# Designing a minibinder against a TF-B3 domain

The target is a TF-B3 domain-containing protein from Saliceae, possibly just one domain of it. Every structure and binding effect described here is a computational prediction rather than a measurement.

Target sequence: MTRRLFEKTLSKTDVEYRIRIPMESLSAFRIPEEEYSKKVDVFDIHCRRWSFRCSTRKNDPHPKLVLSSGWIRFVKEKRLKEGDQVIFSVSDKDGAEGLQFGIQARKRVKLFGQELWSDPL

Starting design: GIEAEIGLLVYDAVKELGINPEDVDKFVNEKNLQEIADTVYEKLKEVLKKHPGYDEKKNERKIVKMLRKFFEKLGLSEDNVYDLIYLIVDLMQ

The predicted pose of the binder on its target:
């Protein structure tokens, strides 16, 4: 069963360095407590595998969950910019113990004073 | 110039943590990645104190470019470079 994990309109920082994602997503990523980060496989709509480093910061007074390496390569290859949209999804694999992550990206398109979304990239 | 000082601080940070500069990428792991970034940032602050006209926020992109260059010269993988850059920029905020 596939469900949306989160949706985000990209900020400048999300495009340049890392994407900050909701802390509610933390349990889905199963980060080892003593290591603070983990590489997670995410599949795009073309079934390409992307490996993102998902992490939290040790001793951070303002806890946050981020994707950094791998994510920036995705941004560059898909030519994403501030204002574009991403949707992350998660599903249980048939007969498997693991979760499978998916990603869609859409570019913001401005036409005649309106904001529209491209087809998924 | 400041670029040479940044190159030196990157090298010094690795040595301070007891990591062999010729095999840095082998020794970087999930646990010490943040420690490396913290050490580099502390040394960066000391370098910037010597250059008061070089404001950290106004020159973020230049500083990041220099840091990336020297991380790459140390032989760090692209992923480790991206992750270290994120962690250091996070401290700059």
């Amino acid at each position: 069963m596939t469900r949306r994990l989160f949706e985000k309109t990209l900020s400048k920082t999300d495009v340049e360095y890392r994407i900050r994602i909701p802390m509610e997503s933390l349990s889905a990523f199963r980060i080892p407590e003593e290591e603070y980060s983990k590489k997670v496989d995410v599949f795009d709509i073309h079934c390409r595998r992307w490996s993102f480093r998902c992490s939290t910061r040790k001793n951070d007074p303002h806890p946050k969950l981020v994707l950094s390496s791998g994510w920036i390569r995705f941004v560059k290859e898909k030519r994403l910019k501030e204002g574009d949209q991403v949707i992350f999804s998660v599903s249980d694999k048939d007969g498997a113990e693991g979760l499978q992550f998916g990603i869609q990206a859409r570019k913001r398109v401005k036409l005649f004073g309106q904001e529209l979304w491209s087809d998924p990239l | 110039g400041i670029e040479a000082e940044i190159g030196l601080l990157v090298y010094d940070a690795v040595k301070e943590l007891g990591i062999n500069p010729e095999d840095v990428d082998k020794f970087v792991n999930e646990k010490n990645l943040q420690e490396i970034a913290d050490t580099v940032y502390e040394k960066l602050k000391e370098v910037l104190k010597k250059h008061p006209g070089y404001d950290e926020k106004k020159n973020e992109r230049k500083i990041v470019k220099m840091l990336r260059k020297f991380f790459e010269k140390l032989g760090l993988s692209e992923d480790n470079v991206y992750d270290l850059i994120y962690l250091i920029v996070d401290l700059m905020q």

The 93-residue binder rests mainly on its helix 4. There, the acidic E78, D79, D83 and D90 form salt bridges with target arginines and lysines, while I85 and V89 lie against target Y17. Helix 2 and the preceding loop reach toward target R53 and R57, and helix 3 meets target E16 and Y17. Each trial makes substitutions in the best binder so far, called the template.

## Trial 1: E30R, E78D, Y82W

Loop residue E30 touches target E35, hydrogen-bonds to S37 and pairs with R53. In helix 4, E78 pairs with target R73, while Y82 contacts target S69, I72 and K76.

The variant is predicted to bind much more weakly and has no reliable pose. Placing an arginine near target R53 may cause repulsion, although any of the substitutions could contribute.

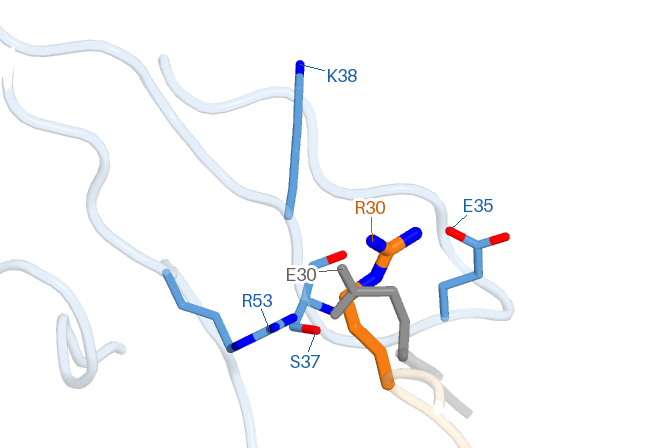
E30R laid onto the template's pose near target E35, S37 and R53, with the old side chain gray, the new one orange and target residues blue. These views use one predicted model apiece and draw its polar contacts as dashes; the text follows the consensus of the predictions, so the two can differ.

## Trial 2: E30M, R61H

Methionine replaces E30, the partner of target R53. Histidine replaces R61 in helix 3, which pairs with target E16 but lies near the like-charged target K12.

Predicted affinity decreases. M30 rests against target Y36, S37 and S55, and H61 hydrogen-bonds to target E16. Both positions give up salt bridges, which the new contacts may not repay.

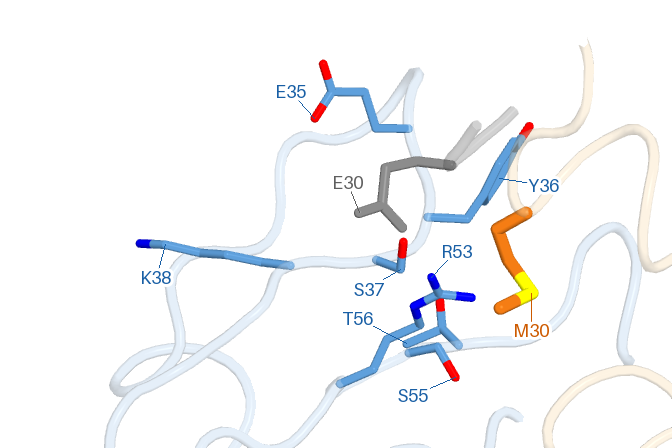
E30M with target Y36, S37, R53 and S55.

## Trial 3: E30I, Q34V, L87Y

Besides E30, this trial changes Q34 in helix 2, which hydrogen-bonds to target R57 and the backbone of T56 and K58. L87 in helix 4 also contacts target R57.

These substitutions are predicted to weaken binding greatly, leaving the pose uncertain. Isoleucine and valine side chains cannot hydrogen-bond, so lost polar contacts are a plausible cause.

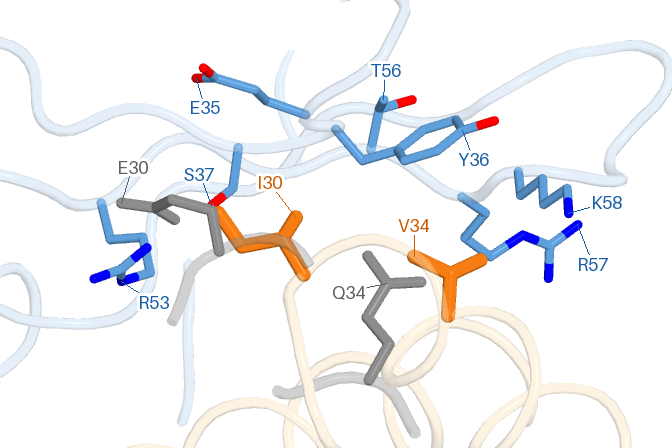
E30I and Q34V with target S37, R53, T56, R57 and K58.

## Trial 4: E30K, K31N, Q34Y

Loop residues E30 and K31 both touch target E35, and Q34 bonds to the target stretch from T56 to K58.

Predicted affinity is far lower, and no dependable complex emerges. Charge reversal near target R53, or a bulky ring in place of the glutamine, might disrupt this edge of the interface.

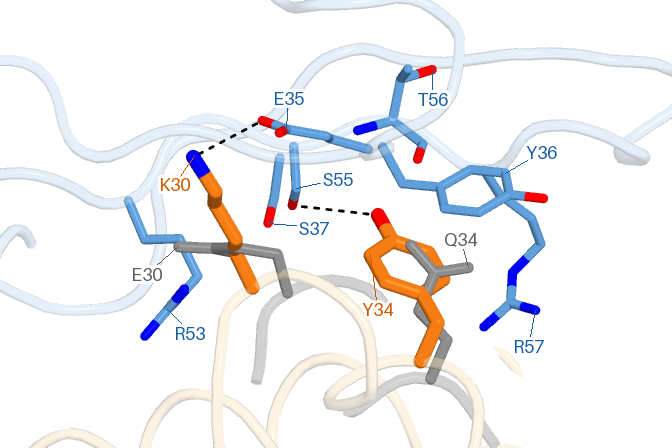
Q34Y and E30K with target E35, R53, T56 and R57.

## Trial 5: Q34D, Y54F, Y82F

Q34 hydrogen-bonds to the target backbone and Y82 to target K76. Y54, in a binder loop, has no steady contact with the target.

This combination is predicted to bind far more weakly, and its placement is unclear. Aspartate is shorter than glutamine and lacks its donor group, while phenylalanine lacks a hydroxyl, so missing hydrogen bonds may be responsible.

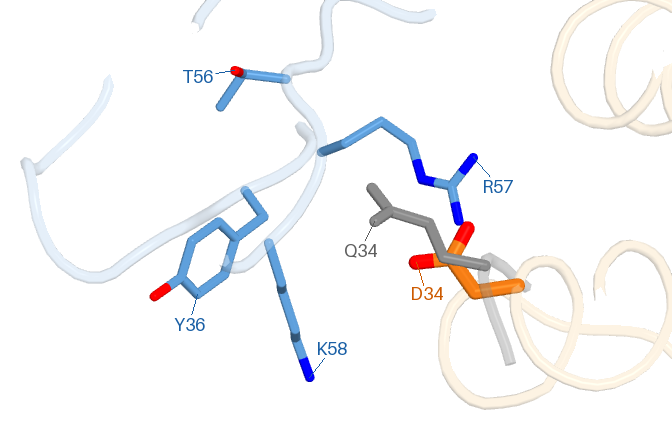
Q34D with target Y36, T56, R57 and K58.

## Trial 6: E60Y, D79Q

E60 in helix 3 hydrogen-bonds to target Y17. D79 in helix 4 forms a salt bridge with target K39 and touches S69.

Predicted affinity decreases sharply, with no trustworthy pose to inspect. Neutralizing an acid that faces a basic patch is a likely cost, though the tyrosine's effect cannot be separated from it.

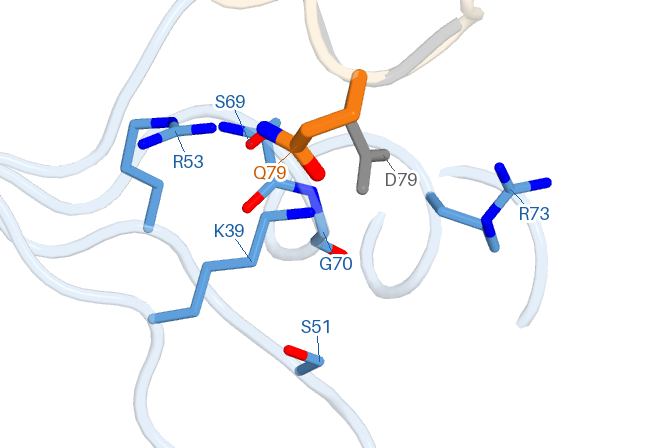
D79Q laid onto the template's pose, with target K39, S69 and R73.

## Trial 7: R61Q, V64Y

Both positions lie in helix 3, where R61 pairs with target E16 and V64 only grazes target Y17.

The pair is predicted to weaken binding greatly, and the binder cannot be placed with confidence. Glutamine cannot keep the salt bridge, and a large ring at position 64 may crowd target Y17.

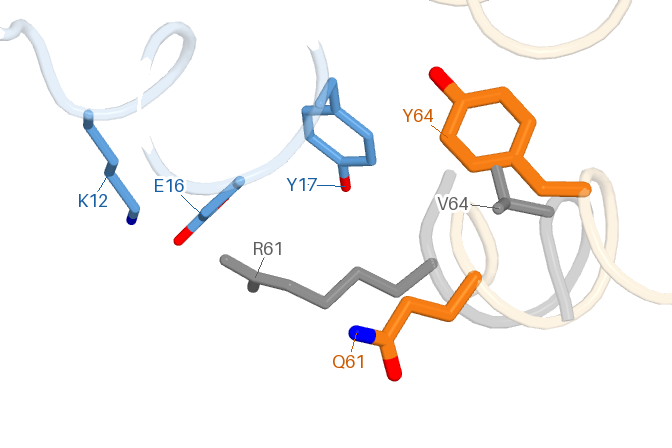
R61Q and V64Y with target K12, E16 and Y17.

## Trial 8: L33Y, Y86S

L33 in helix 2 lies against target R53. Y86 in helix 4 covers target R18, V66 and S68.

Predicted affinity increases, and this variant becomes the template. Y33 only brushes target S37, R53 and S55, while S86 still touches target R18. Binder D90 gains salt bridges to target R18 and R20, and binder Q93 hydrogen-bonds to target T13. Removing the ring at 86 may let those arginines approach, although neither substitution is tested alone. Binder E30 loses its contacts, suggesting that they are dispensable in this arrangement.

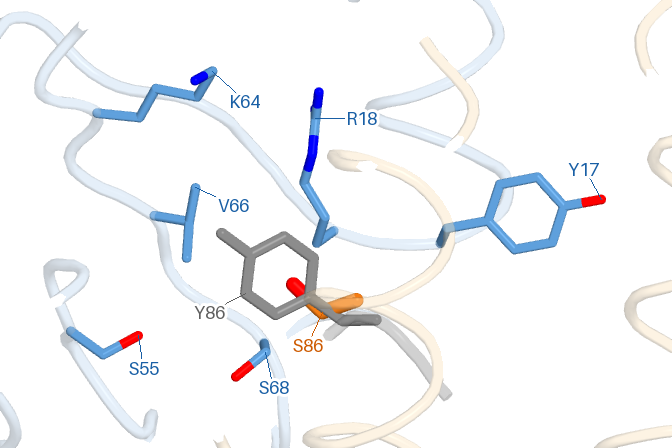
Y86S with target R18, V66 and S68.

## Trial 9: D79N, D83N, V89K

In the new template's helix 4, D79 pairs with target K39 and R73. D83 pairs with target R53 and hydrogen-bonds to S68 and S69, while V89 rests on target Y17.

The variant is predicted to bind much more weakly, without a reliable pose. Removing two acids and adding a lysine probably spoils the charge match with this basic surface.

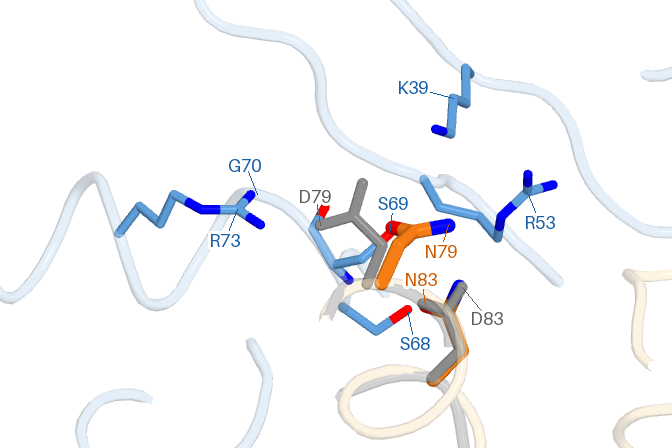
D83N and D79N laid onto the template's pose, with target K39, R53, S69 and R73.

## Trial 10: E60K, L87Y

E60 now sits near the like-charged target E16, and L87 leans on target R57.

Predicted affinity is much lower. K60 makes only glancing contact with target T13 and Y17, and gains no salt bridge. Y87 remains against target R57, and binder Y33 gains a hydrogen bond to target S55. These contacts do not explain so large a loss.

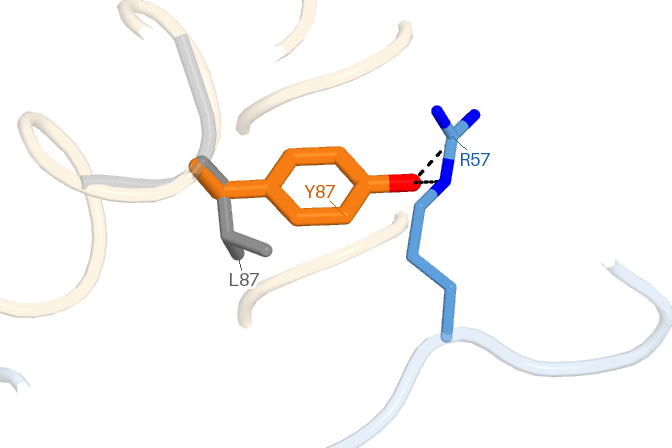
L87Y with target R57.

## Trial 11: K31A, D79E

Loop residue K31 forms a salt bridge with target E35, while D79 bridges target K39 and R73.

The substitutions are predicted to weaken binding. A31 scarcely reaches target E35, and E79 keeps target K39 and S69 but loses R73. Either lost salt bridge could matter. Glutamate preserves the charge, but its extra length may misplace the carboxylate.

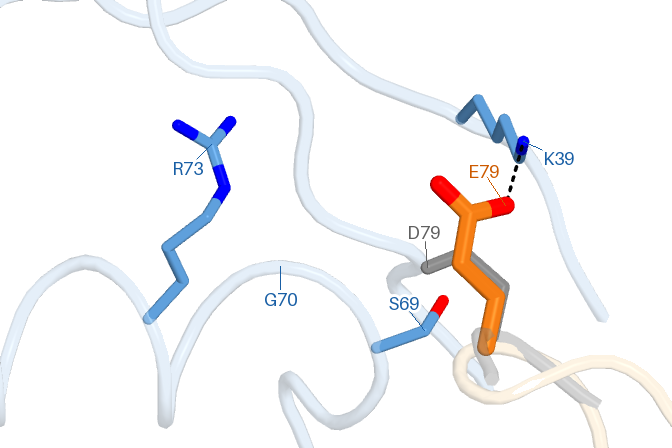
D79E with target K39, S69 and R73.

## Trial 12: E78Y, D83S

E78 pairs with target R73, and D83 engages target R53, S68 and S69.

Predicted affinity decreases steeply, and the bound arrangement is uncertain. Both replacements can hydrogen-bond but carry no charge, so helix 4 probably loses attraction to the target arginines.

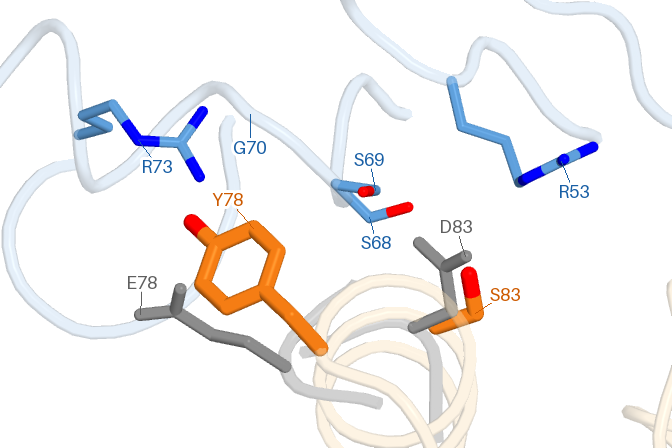
D83S and E78Y with target R53, S68, S69 and R73.

## Trial 13: D79Q, I85A, V89Y

D79 pairs with target K39 and R73. Farther along helix 4, I85 lightly touches target Y17 and V89 sits against it.

This design is predicted to bind far more weakly and yields no convincing pose. The missing charge, the reshaped surface beside target Y17, or both may be responsible.

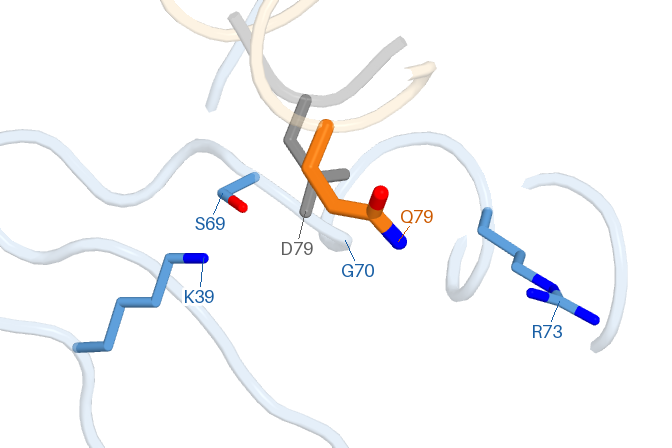
D79Q with target K39, S69, G70 and R73.

## Trial 14: R68Y, E78N, D83N

R68 in helix 3 just reaches target Y17. E78 and D83 pair with target R73 and R53, respectively.

Predicted affinity is far lower, and new contacts cannot be assigned reliably. Neutral amides cannot form salt bridges, so the loss of two acids is again a likely explanation.

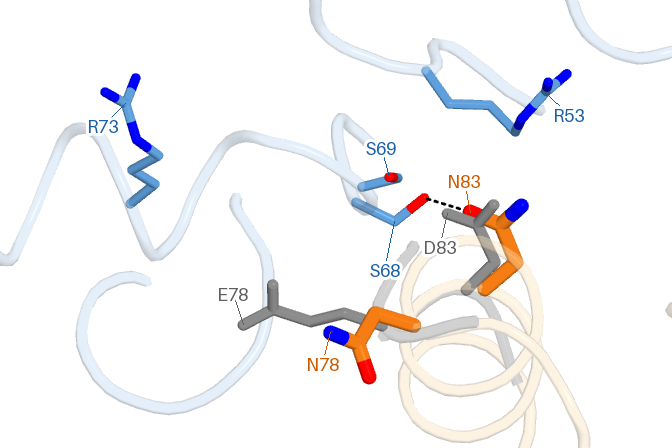
D83N and E78N with target R53, S68, S69 and R73.

## Trial 15: R61H, V64G, L87V

R61 pairs with target E16 while lying near the positive target K12. V64 rests on target Y17, and L87 on target R57.

The combination is predicted to strengthen binding greatly and becomes the template. H61 lies against target K12 and E16, hydrogen-bonds to E16, and makes a backbone hydrogen bond with target Y17. G64 hardly touches that tyrosine, and V87 stays against target R57. Binder Y33, Q34 and E60 gain hydrogen bonds to target S55, R57 and T13, respectively.

Histidine may ease repulsion from target K12, while glycine may let helix 3 settle closer. R61H also accompanies lower predicted affinity in trial 2, so the gain can be credited only to the set.

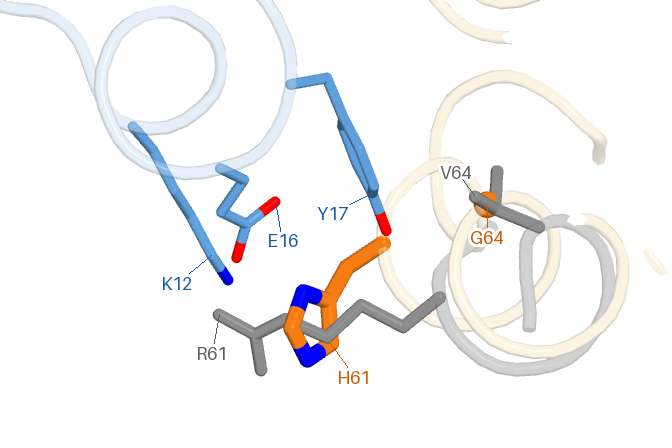
R61H and V64G with target K12, E16 and Y17.

## Trial 16: Y82F, D83E

In this template, Y82 lies against target Y17 and I72. D83 pairs with target R53 and hydrogen-bonds to S68 and to both the side chain and backbone of S69.

Predicted affinity decreases greatly. F82 preserves the ring's contacts, while E83 keeps target R53 and S68 but loses S69. Helix 2 also loses bonds to target S55 and R57. The longer acid may shift the binder, though the missing hydroxyl could contribute.

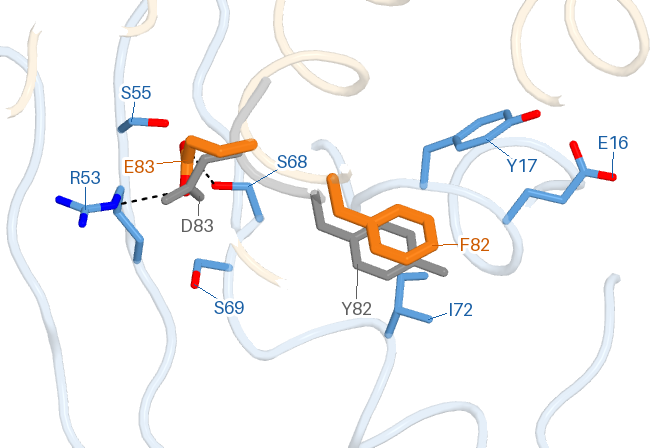
D83E and Y82F with target Y17, R53, S68, S69 and I72.

## Trial 17: E60K, D79L, S86P

E60 hydrogen-bonds to target T13, D79 pairs with target K39 and R73, and S86 touches target R18.

The variant is predicted to bind much more weakly. K60 has no steady partner, L79 keeps only target S69, and P86 touches target Y17 and R18. Lost polar contacts probably matter, and proline may also distort helix 4.

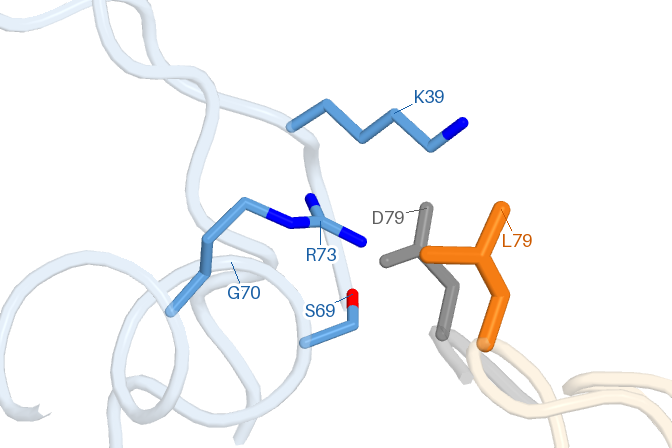
D79L with target K39, S69 and R73.

## Trial 18: Q34Y, V89T

Q34 hydrogen-bonds to target R57 and the backbone of T56. V89 offers a nonpolar surface to target Y17.

Together, the substitutions are predicted to weaken binding greatly. Y34 lies against target Y36 and R57 without those hydrogen bonds, T89 still touches target Y17, and binder V87 loses target R57. Ring packing seems a poor replacement for glutamine's bonds, and threonine's polarity may add a cost.

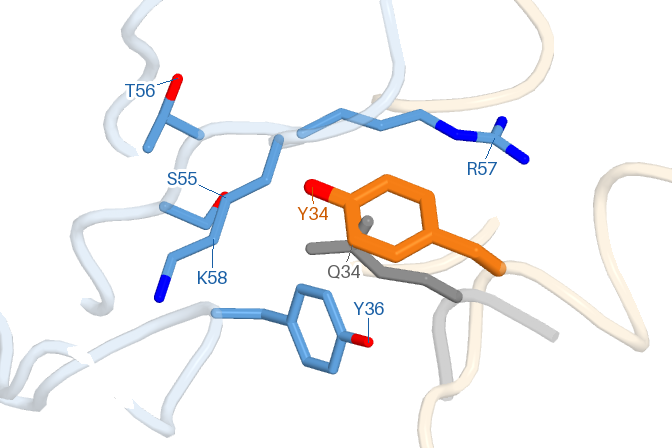
Q34Y with target Y36, T56 and R57.

## Trial 19: H61Y, Y82F, D83N

H61 hydrogen-bonds to target E16, Y82 touches target Y17 and I72, and D83 engages target R53, S68 and S69.

Predicted affinity is much lower. Y61 and F82 retain their packing, but Y61 lacks the hydrogen bond to target E16. N83 keeps its bonds to the target serines without the salt bridge to R53, and binder D79 loses target K39. This suggests that hydrogen bonds alone are insufficient at 83, although that substitution is not isolated.

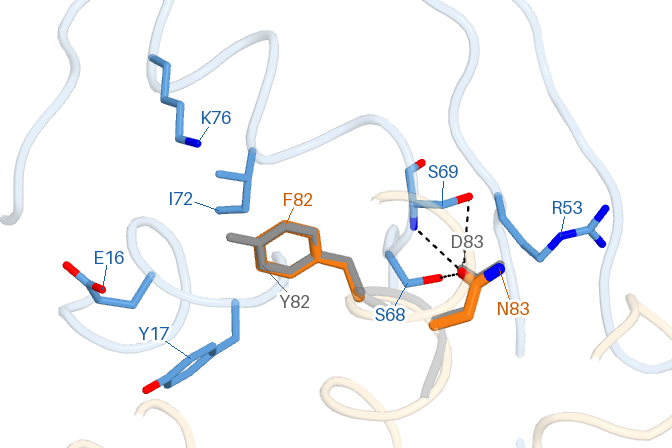
Y82F and D83N with target Y17, R53, S68, S69 and I72.

## The final design

The best design is the template from trial 15, carrying L33Y, R61H, V64G, Y86S and L87V. It is predicted to bind far more tightly than the starting design, with a confidently modelled interface.

Final sequence: GIEAEIGLLVYDAVKELGINPEDVDKFVNEKNYQEIADTVYEKLKEVLKKHPGYDEKKNEHKIGKMLRKFFEKLGLSEDNVYDLISVIVDLMQ

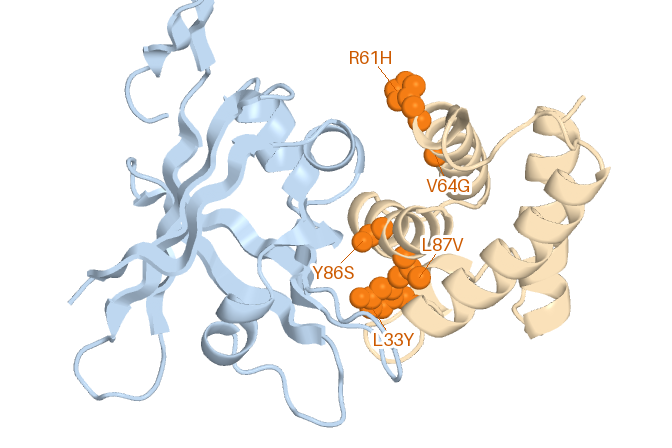
The final complex, with the target pale blue, the binder pale orange and side chains that differ from the start as orange spheres.

## What this target wants from a binder

The predictions favor an acidic helix 4 facing the target's basic surface. Binder E78 pairs with target R73, D79 with target K39 and R73, D83 with target R53, and D90 with target R18 and R20. Aspartate appears to suit 79 and 83 in both charge and length, since glutamate loses contacts at each.

Around target Y17, the favored binder presents a ring at 82 and nonpolar side chains at 85 and 89, alongside histidine at 61 and glycine at 64. It has compact residues at 86 and 87, serine and valine, against target R18 and R57. Binder Y33, Q34 and E60 supply flanking hydrogen bonds.

The predictions disfavor variants that neutralize 78, 79 or 83, put positive charge at 30, 60 or 89, replace Q34, or add bulky rings at 64 or 87. Because every trial combines substitutions, these preferences for individual positions remain inferences.